User: My nanobody covers a strongly basic helix on its target, plus the loop and strand that follow it and part of the C-terminal helix. The target is the 50S ribosomal protein L7ae from Bacillota, and both chains are numbered sequentially from their first residue.
Target: MNKEVQLLQLAIKAGKTVSGDRLIPAIQSQTVCLVLMNRTCGNNRKKKLRNKCAFYQIPLIEWDASLFDQISWKVINAYGITDDSFAQAFMKERTGDVDGI
Starting binder: QVQLQESGGGLVAAGGSLRLSCAASGNTFSIQTMGWYRQAPGKERELVASIYDDGGTDYADSVKGRFTISRDNAKNTVYLAMASLKPEDTAVYYCAASPLGTFARRGPRPNFGYYWGQGTQVTVSS

Modelled complex:
């Protein structure tokens, strides 16, 4: 099991995610700490999520569709993580201890 | 770790063109996004252009239509073709790479985990 998949499953069970129509408003209100985006979602949606995350300065991770298939029987294009501790765990798995300047 | 080396900066007259290059080396398999930031004296670094591993691109409004980002995956090299340069484009240009799927418009931020090049100066004379 991918560690990131386990983290997302735990975040969902803890009620610390947002998806669907609520995702963009949550990004805009700064209640989202990290976005996980399905790589195979439509190009217009990817561009919109990338631009919103860049503007509101929220990190975004792209996942292969196969990882999302392990999360839900429904097709989900993206999740927002609304808890800083979960978001930091994802960032550690993805970026390690990469610091800026 | 990933190392980034920029080249191609210099002095150019307004209306001129330059092409910046950024070669990535090291553990590049995890990189999802590469791009360019610039920083003028006394200002924050600002995102100029991004290129994603699926080939998609995004540009700052101030450079759209004048700058083109491209990537040579075989050489792990990203290019920024800059045309119709203006004095306000004068800045140090930094190559950036990230395991994340996008960049922040202003950087760096603690949560983003970027690799940075050393920077290359672009000066556009009026």
């Amino acid at each position: 099991m991918n560690k990131e998949v386990q983290l997302l499953q735990l975040a969902i069970k803890a009620g610390k995610t947002v998806s669907g129509d609520r995702l963009i408003p949550a990004i805009q209100s700064q209640t989202v700490c990290l976005v996980l985006m399905n790589r195979t979602c439509g190009n217009n949606r990817k561009k919109k999520l990338r631009n919103k995350c860049a503007f509101y300065q929220i990190p975004l991770i792209e996942w292969d569709a196969s990882l999302f298939d392990q999360i839900s029987w429904k097709v989900i294009n993206a999740y927002g993580i609304t808890d800083d501790s979960f978001a930091q765990a994802f960032m550690k798995e993805r970026t390690g201890d990469v610091d800026g300047i | 770790q990933v190392q980034l080396q920029e080249s191609g900066g210099g002095l150019v007259a307004a209306g001129g063109s330059l092409r910046l290059s950024c070669a990535a080396s090291g553990n590049t398999f995890s990189i999802q996004t590469m791009g360019w930031y610039r920083q003028a004296p006394g200002k924050e670094r600002e995102l100029v252009a991004s290129i994603y591993d699926d080939g998609g691109t995004d540009y700052a409004d101030s450079v759209k239509g004048r700058f083109t980002i491209s990537r040579d995956n075989a050489k792990n090299t990203v290019y920024l073709a800059m045309a119709s340069l203006k004095p306000e484009d004068t800045a140090v240009y930094y190559c950036a790479a990230s395991p994340l799927g996008t960049f922040a418009r202003r950087g760096p931020r603690p949560n983003f985990g970027y690799y940075w090049g050393q920077g290359t100066q672009v000066t556009v004379s009026s």
Before I consider substitutions, what holds the template in place?

Model: In the modelled complex, CDR2 supplies negative charge. Binder D53 forms a salt bridge with target R39, although it also sits near E62, which has the same charge. D54 pairs with target K46 and R50, and D58 with K47. Y52 rests on R50, and the backbone of T57 hydrogen-bonds to K47. In CDR1, the Q32 side chain hydrogen-bonds to the backbone of E62.

CDR3 does much of the rest. Binder G101 pairs backbone to backbone with target L60, and R105 does the same with A54. L100 lies against P59, I61, M91 and T95, while F112 covers Q57, I58 and P59. R109 and the backbone of R106 both hydrogen-bond to Q57. Structures and outcomes here, whether gains, losses or ties, are all computed, not measured.

User: What would you expect if P99→M + A104→R were applied to the binder and then tested against the target?

Model: Expect much weaker binding, likely. In the template, P99 touches target R94 and T95, and the small A104 sits against Q57. With M99 and R104, the model settles on no reliable placement, so neither new side chain has contacts worth reading. The added bulk at 104 may be part of the problem, but the pair doesn't show which substitution does the harm.

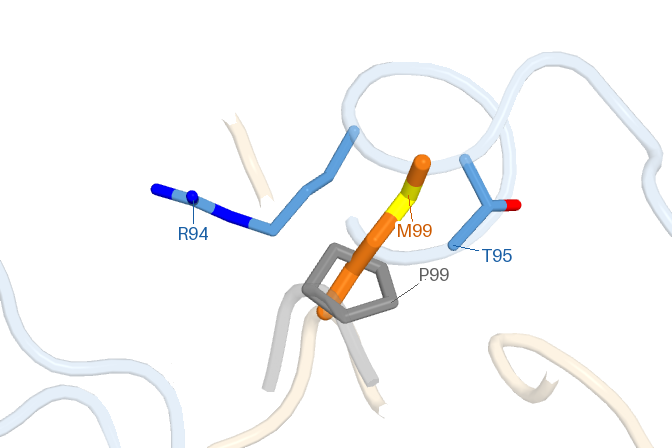
P99→M beside target R94 and T95, with the old side chain in gray, the new one in orange and the target's residues in blue. Throughout, dashed lines are the polar contacts of just the one model drawn; the text follows the consensus of the predictions, so the two can differ.

User: Is the effect of F103→E + R105→T on affinity positive, negative, or null?

Model: Negative, and strongly so by prediction. F103 makes only marginal contact with target A54. R105 does more: its backbone pairs with that of A54, and its side chain lies over A54 and F55. The mutant has no dependable modelled pose. Threonine is shorter than arginine and uncharged, so it probably covers less of this surface, though E103 could equally be to blame.

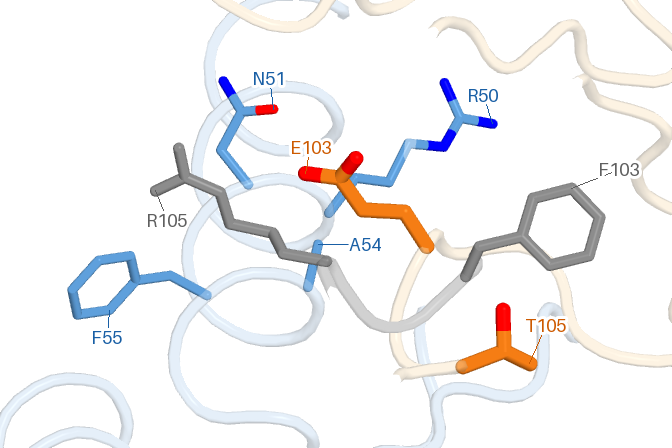
F103→E and R105→T, laid onto the earlier design's pose, near target R50, N51, A54 and F55.

User: Comment on whether L100→E + R105→K favours or disfavours binding to the target.

Model: It is predicted to disfavour binding, by a wide margin. In the template, L100 sits among target P59, I61, M91 and T95, a largely greasy patch, while R105 holds A54 and F55. The mutant's pose can't be trusted. A charged glutamate is plausibly a poor replacement for leucine there. R105→K keeps the positive charge, but its own share of the loss can't be separated.

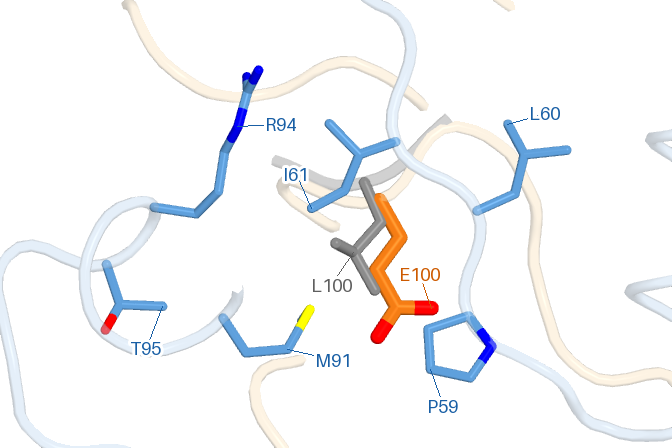
L100→E near target P59, L60, I61, M91, R94 and T95.

User: Would the D53→E + G113→F variant outcompete the running best for the target?

Model: Yes, plausibly it would; predicted binding improves. E53 keeps the salt bridge with target R39, and also the awkward closeness to E62. G113 hardly meets T95 and V98, whereas F113 lies firmly against T95. Elsewhere T102 now touches L60, while L100 loses T95. The new aromatic surface probably helps, but the two substitutions arrive together, so the credit stays shared. Both E53 and F113 are carried into the template.

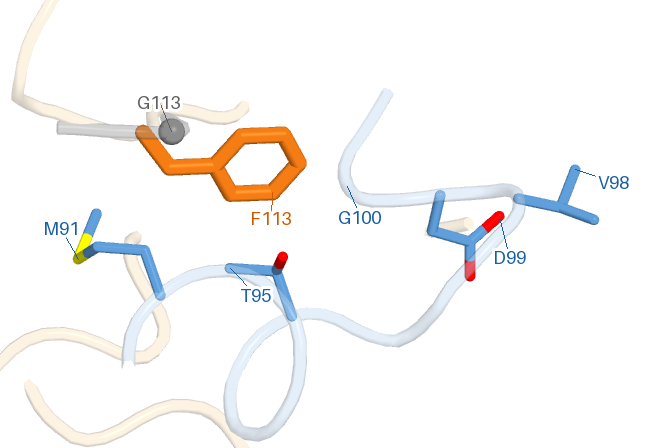
G113→F near target M91, T95, V98, D99 and G100.

User: I'm deciding whether to order the T102→W + A104→W variant of this binder. Does it bind the target better or worse than the running best?

Model: Worse; predicted binding drops sharply. In the current template T102 rests on target L60 and A104 on Q57. Once both are tryptophan, the model finds no convincing way to seat the binder. Two large aromatic rings probably need more room than these small residues occupied, though either could be the main offender. The template stays as it was.

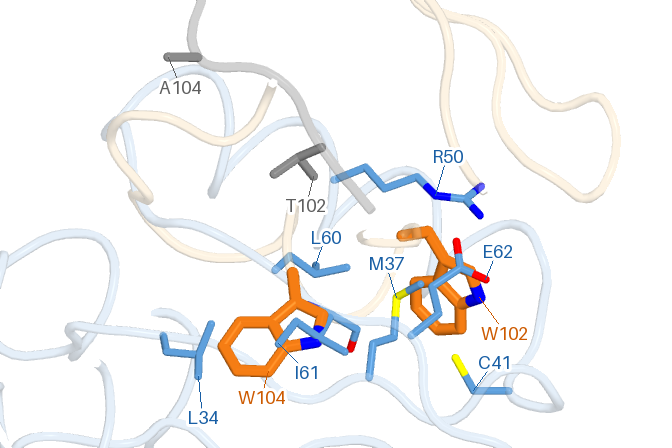
T102→W and A104→W, laid onto the earlier design's pose, near target L34, M37, C41, R50, L60, I61 and E62.

User: What would you expect if D58→N + F112→L were applied to the binder and then tested against the target?

Model: Expect far weaker binding, probably. D58 forms a salt bridge with target K47, and F112 spreads over Q57, I58 and P59. The mutant yields no pose to rely on. Asparagine is close to aspartate in size but carries no charge, so the salt bridge to K47 can't form; that is a likely contributor. Leucine also gives up the aromatic ring, and the pair leaves the two effects tangled.

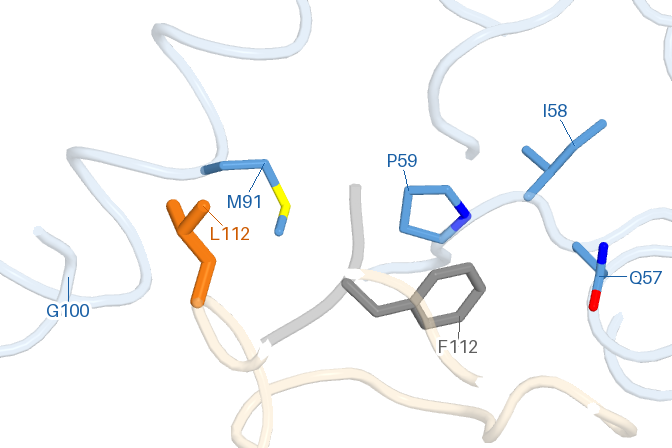
F112→L, laid onto the earlier design's pose, near target Q57, I58, P59, M91 and G100.

User: Is the effect of N111→E on affinity positive, negative, or null?

Model: Negative, with a large predicted loss. This substitution stands alone, so the effect belongs to position 111. In the template, the N111 side chain hydrogen-bonds to the backbone of target Q57. With E111 the modelled pose is no longer credible. The likely reason is that a neutral amide suits this spot better than a longer, negatively charged side chain.

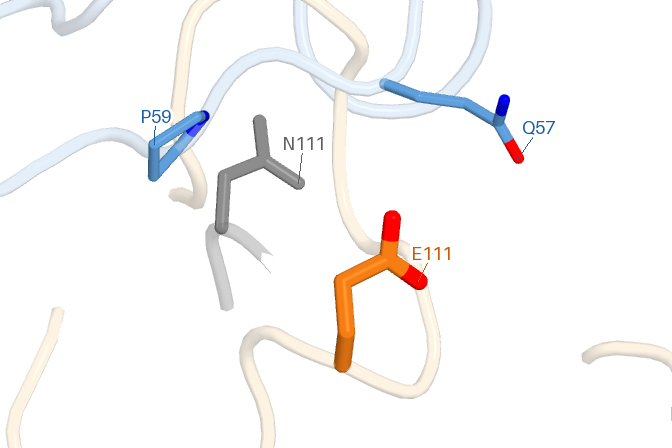
N111→E, laid onto the earlier design's pose, near target Q57 and P59.

User: Comment on whether D54→N + R105→K favours or disfavours binding to the target.

Model: It disfavours binding, heavily, according to the predictions. D54 makes salt bridges with target K46 and R50; R105 pairs with the A54 backbone and covers F55. The mutant has no trustworthy placement. N54 is uncharged and can't replace those salt bridges, which probably matters on so basic a helix. R105→K is again present alongside another substitution, so its separate effect remains unknown.

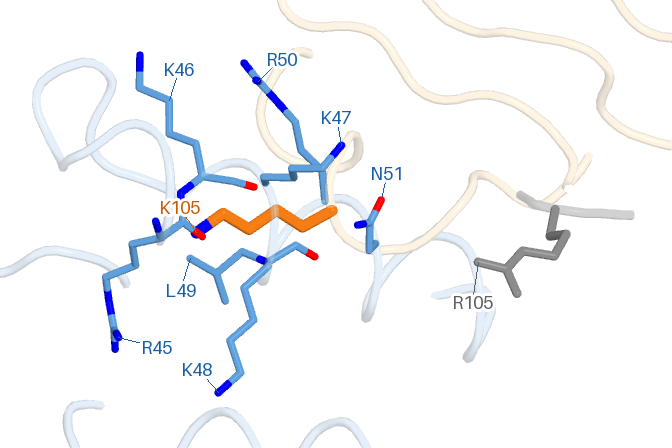
R105→K, laid onto the earlier design's pose, near target R45, K46, K47, K48, L49, R50 and N51.

User: Would the Y52→E + D58→L variant outcompete the running best for the target?

Model: No, plausibly it would lose, and badly. Y52 lies against target R50, and D58 forms the salt bridge with K47. The model can't place the mutant with any assurance. Leucine removes the charge facing K47, as asparagine did, which may account for some of the loss. E52 would bring a negative charge near R50, but its effect can't be judged from this pair.

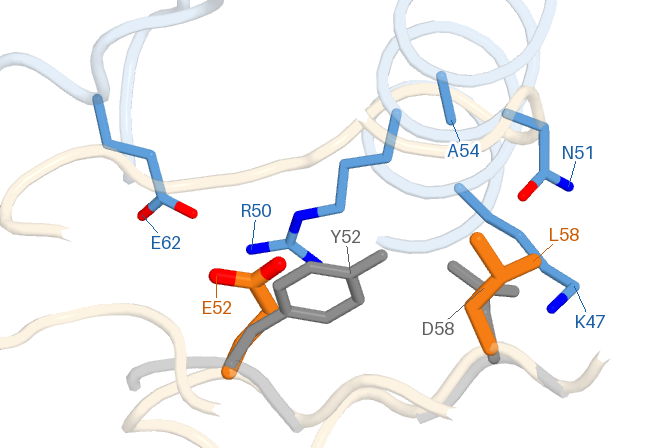
Y52→E and D58→L, laid onto the earlier design's pose, near target K47, R50, N51, A54 and E62.

User: I'm deciding whether to order the R106→F variant of this binder. Does it bind the target better or worse than the running best?

Model: Neither; it's predicted to be about the same. In the template, R106 only grazes target Q57. In the mutant, the backbone of F106 hydrogen-bonds to Q57. That bond doesn't come from the new side chain, so the arginine side chain is probably dispensable here. With no gain, the template keeps R106.

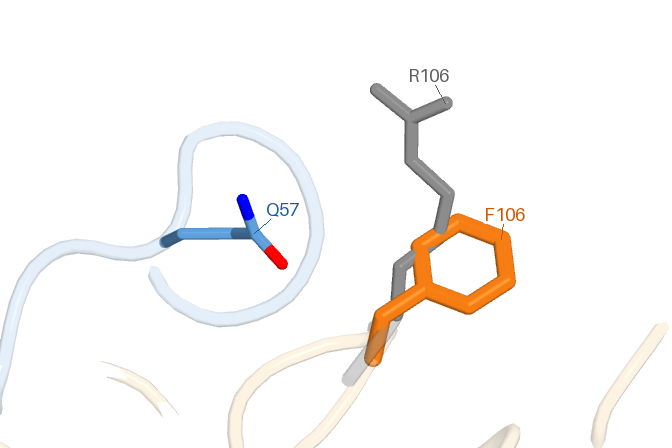
R106→F beside target Q57.

User: What would you expect if T102→V were applied to the binder and then tested against the target?

Model: Expect stronger binding, probably. T102 touches only target L60, while V102 reaches R50, A54 and L60. Valine is about the size of threonine but has no hydroxyl, so a more greasy side chain seems to suit this spot. As the only substitution, it earns the predicted gain itself. V102 joins E53 and F113 in the template.

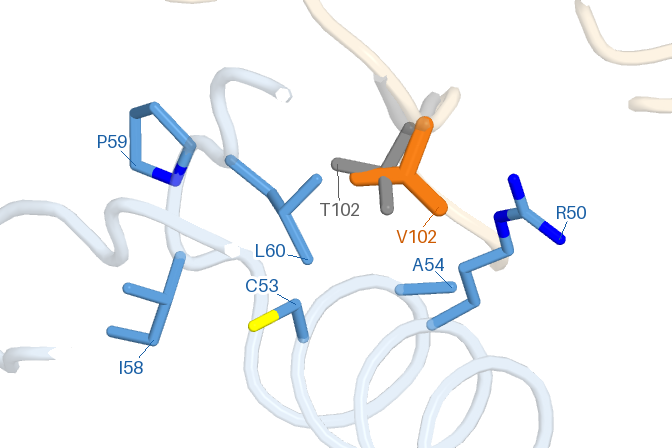
T102→V near target R50, C53, A54, I58, P59 and L60.

User: Is the effect of D54→P + P99→T on affinity positive, negative, or null?

Model: Negative, and the predicted drop is large. D54 holds target K46 and R50 through salt bridges, and P99 now sits against T95. The mutant offers no believable pose. Proline, like asparagine before it, has no charge to offer K46 and R50, a probable cause of weakening. What P99→T adds to the loss can't be told.

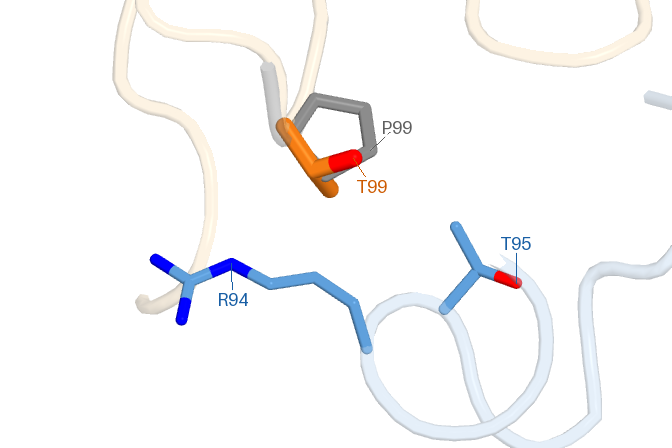
P99→T near target R94 and T95.

User: Comment on whether R105→P + F113→Y favours or disfavours binding to the target.

Model: It is predicted to disfavour binding, a clear loss though not a collapse. R105 hydrogen-bonds to target N51, pairs with the A54 backbone and covers A54 and F55; P105 keeps only the contact with A54. Y113 still touches M91, T95 and V98, giving up I101 for D99 and G100. Binder Q1 also gains a hydrogen bond to the backbone of D97, and Y115 meets V98. The losses at 105 probably outweigh these gains, but the pair can't prove it.

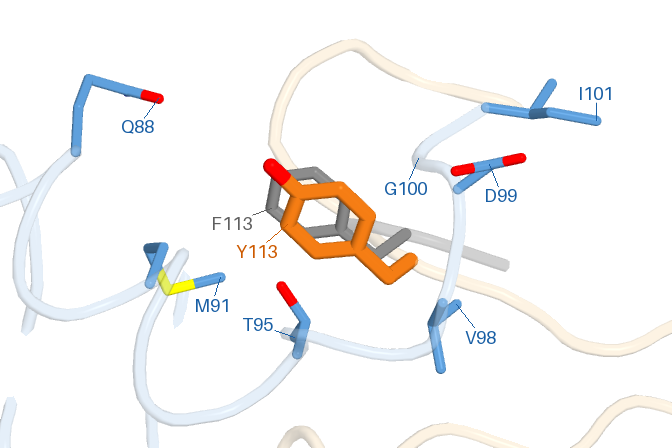
F113→Y near target Q88, M91, T95, V98, D99, G100 and I101.

User: Would the Y52→F variant outcompete the running best for the target?

Model: Plausibly not; the two look evenly matched in the predictions. Y52 and F52 both rest on target R50. Phenylalanine keeps the aromatic ring and drops only the hydroxyl, so that hydroxyl probably adds little. The template keeps Y52.

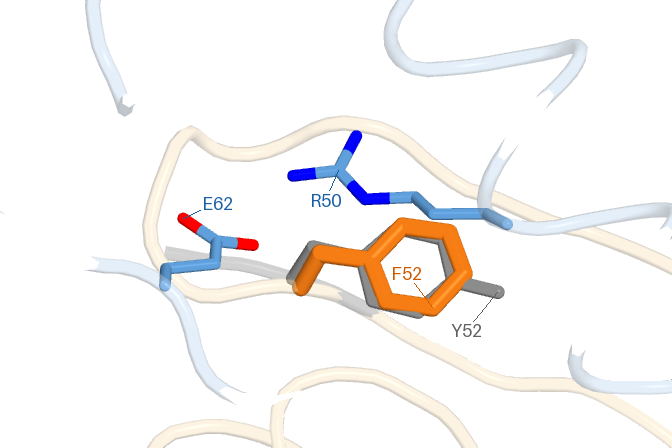
Y52→F near target R50 and E62.

User: I'm deciding whether to order the E53→Y + A104→V variant of this binder. Does it bind the target better or worse than the running best?

Model: Worse; predicted binding falls a long way. E53 has a salt bridge with target R39, which Y53 can only lie against. V104 gains contact with Q57, where A104 just brushed A54, and P99 picks up R94. Yet R105 loses its backbone pairing with A54. Trading the acid for a neutral ring probably costs attraction to R39, though V104 may share the blame.

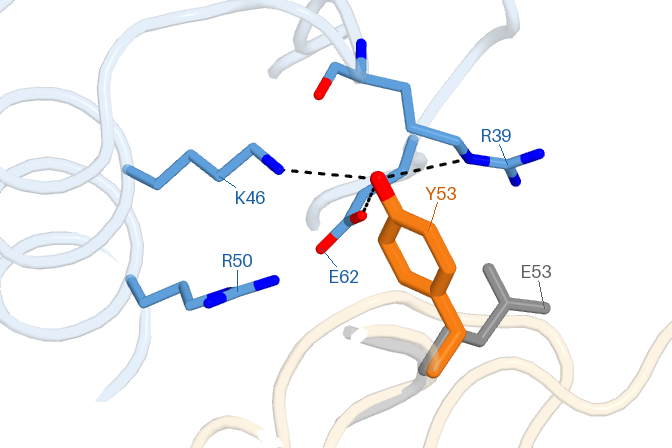
E53→Y near target R39, K46, R50 and E62.

User: What would you expect if G101→F + R109→Q were applied to the binder and then tested against the target?

Model: Expect much weaker binding, likely. G101 pairs backbone to backbone with target L60, and R109 both hydrogen-bonds to Q57 and lies against it. For the mutant, the model gives no pose worth interpreting. Glycine has no side chain, so a bulky phenylalanine may crowd this close pairing. R109→Q could add to the damage.

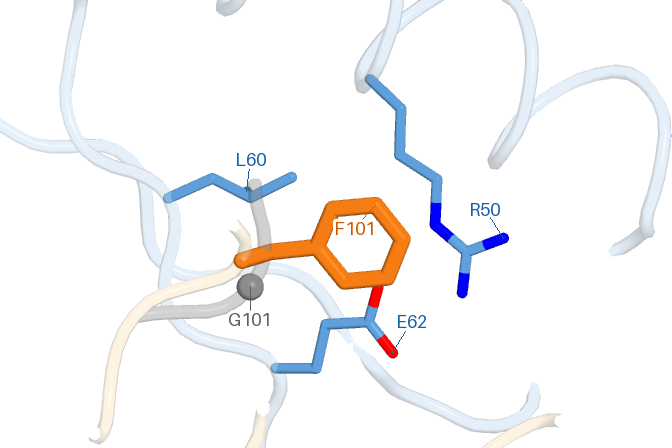
G101→F near target R50, L60 and E62.

User: Is the effect of Q32→Y + F103→L on affinity positive, negative, or null?

Model: Negative, strongly so in the predictions. The Q32 side chain hydrogen-bonds to the backbone of target E62, but Y32 finds no lasting partner and the whole binder shifts. L103 grazes A54 just as F103 did. The bulkier tyrosine may not fit where glutamine sat, but this pair alone can't assign the loss.

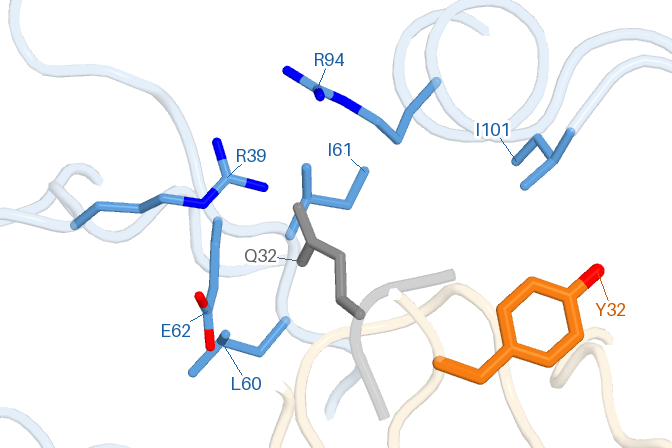
Q32→Y near target R39, L60, I61, E62, R94 and I101.

User: Comment on whether G101→N favours or disfavours binding to the target.

Model: It disfavours binding, with a large predicted loss, and here the substitution is alone. The contacts at 101 don't explain it: N101 keeps the backbone pairing with target L60, adds hydrogen bonds to R50 and E62, and touches L60, I61 and E62. The visible cost is elsewhere, where R105 loses its backbone pairing with A54. Any side chain at 101 may disturb how the loop sits, as phenylalanine's failure would also allow.

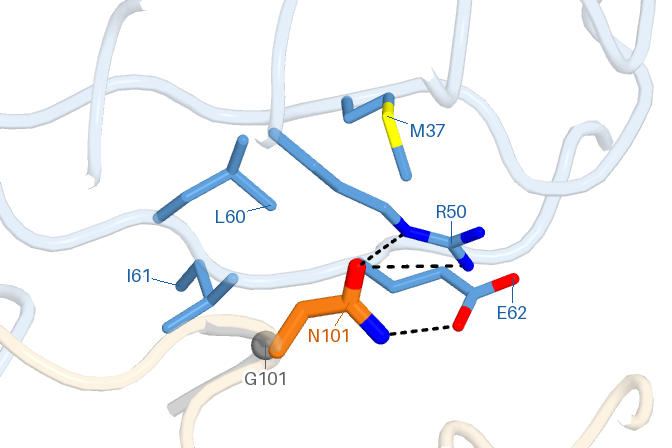
G101→N near target M37, R50, L60, I61 and E62.

User: Would the Q32→E + F103→L variant outcompete the running best for the target?

Model: Yes, plausibly it would; predicted binding improves. E32 gives up the hydrogen bond to the backbone of target E62 and forms a salt bridge with R39, despite lying near the like-charged E62. L103 still barely meets A54. The backbone of R106 gains a hydrogen bond to Q57, while R105 no longer covers A54. The new charge pairing probably helps. Since the Q32→Y mutant also carried L103, the gap between those two mutants comes from position 32, but the gain over the template still belongs to the pair. Both substitutions are carried forward.

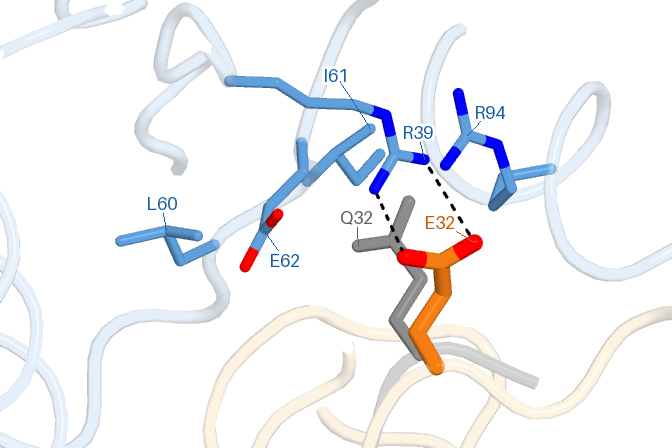
Q32→E near target R39, L60, I61, E62 and R94.

User: Which design comes out best overall, and what does this target want from a binder?

Model: The best is this last mutant, which carries Q32→E, D53→E, T102→V, F103→L and G113→F. It is predicted to bind far better than the starting design, with a confident modelled interface.
Final binder: QVQLQESGGGLVAAGGSLRLSCAASGNTFSIETMGWYRQAPGKERELVASIYEDGGTDYADSVKGRFTISRDNAKNTVYLAMASLKPEDTAVYYCAASPLGVLARRGPRPNFFYYWGQGTQVTVSS

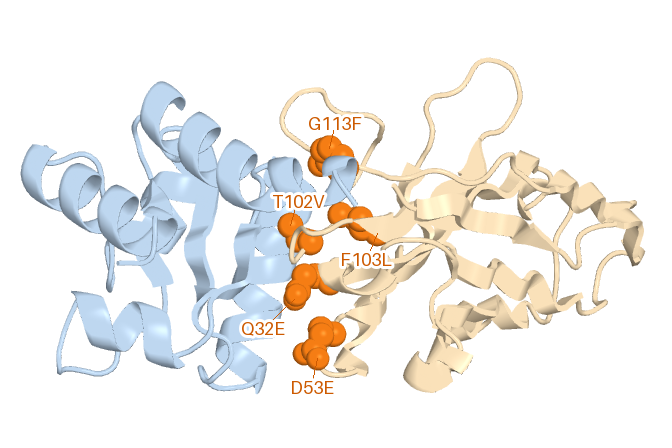
The whole final complex, with the target in pale blue, the binder in pale orange and the side chains that differ from the start as orange spheres.

The predictions favor negative charge facing the basic helix and its neighbour R39. Binder positions 54 and 58 are best left as aspartate, opposite target K46 and R50, and K47. Every neutral replacement there fell far behind, though always with a partner substitution. Glutamate works at 32 and 53, where both residues reach R39; tyrosine at either position came with a large loss, again in pairs.

The CDR3 loop wants a precise fit. Position 101 should stay glycine, beside target L60, since asparagine alone was costly. Position 102 wants a compact, greasy side chain against R50, A54 and L60: valine helped by itself, while tryptophan failed in a pair. Position 104 is safest as alanine, because arginine, tryptophan and valine all appeared in failing pairs. Arginine at 105 is also worth keeping; its backbone pairing with A54 was missing in several weaker mutants, although no substitution there was tested alone.

Greasy or aromatic side chains suit 100, 112 and 113, which face I61 and M91, the Q57 to P59 loop, and T95. The support is suggestive, as all three were changed only in pairs. Near Q57, asparagine at 111 matters in its own right, and arginine at 109 is prudent to keep. Positions 52 and 106 are more forgiving: phenylalanine is neutral at both.

So avoid stripping acids from CDR2, putting a side chain on G101, or crowding 102 and 104. And don't judge a mutant by new contacts alone: N101 gained several and was still predicted to bind far worse.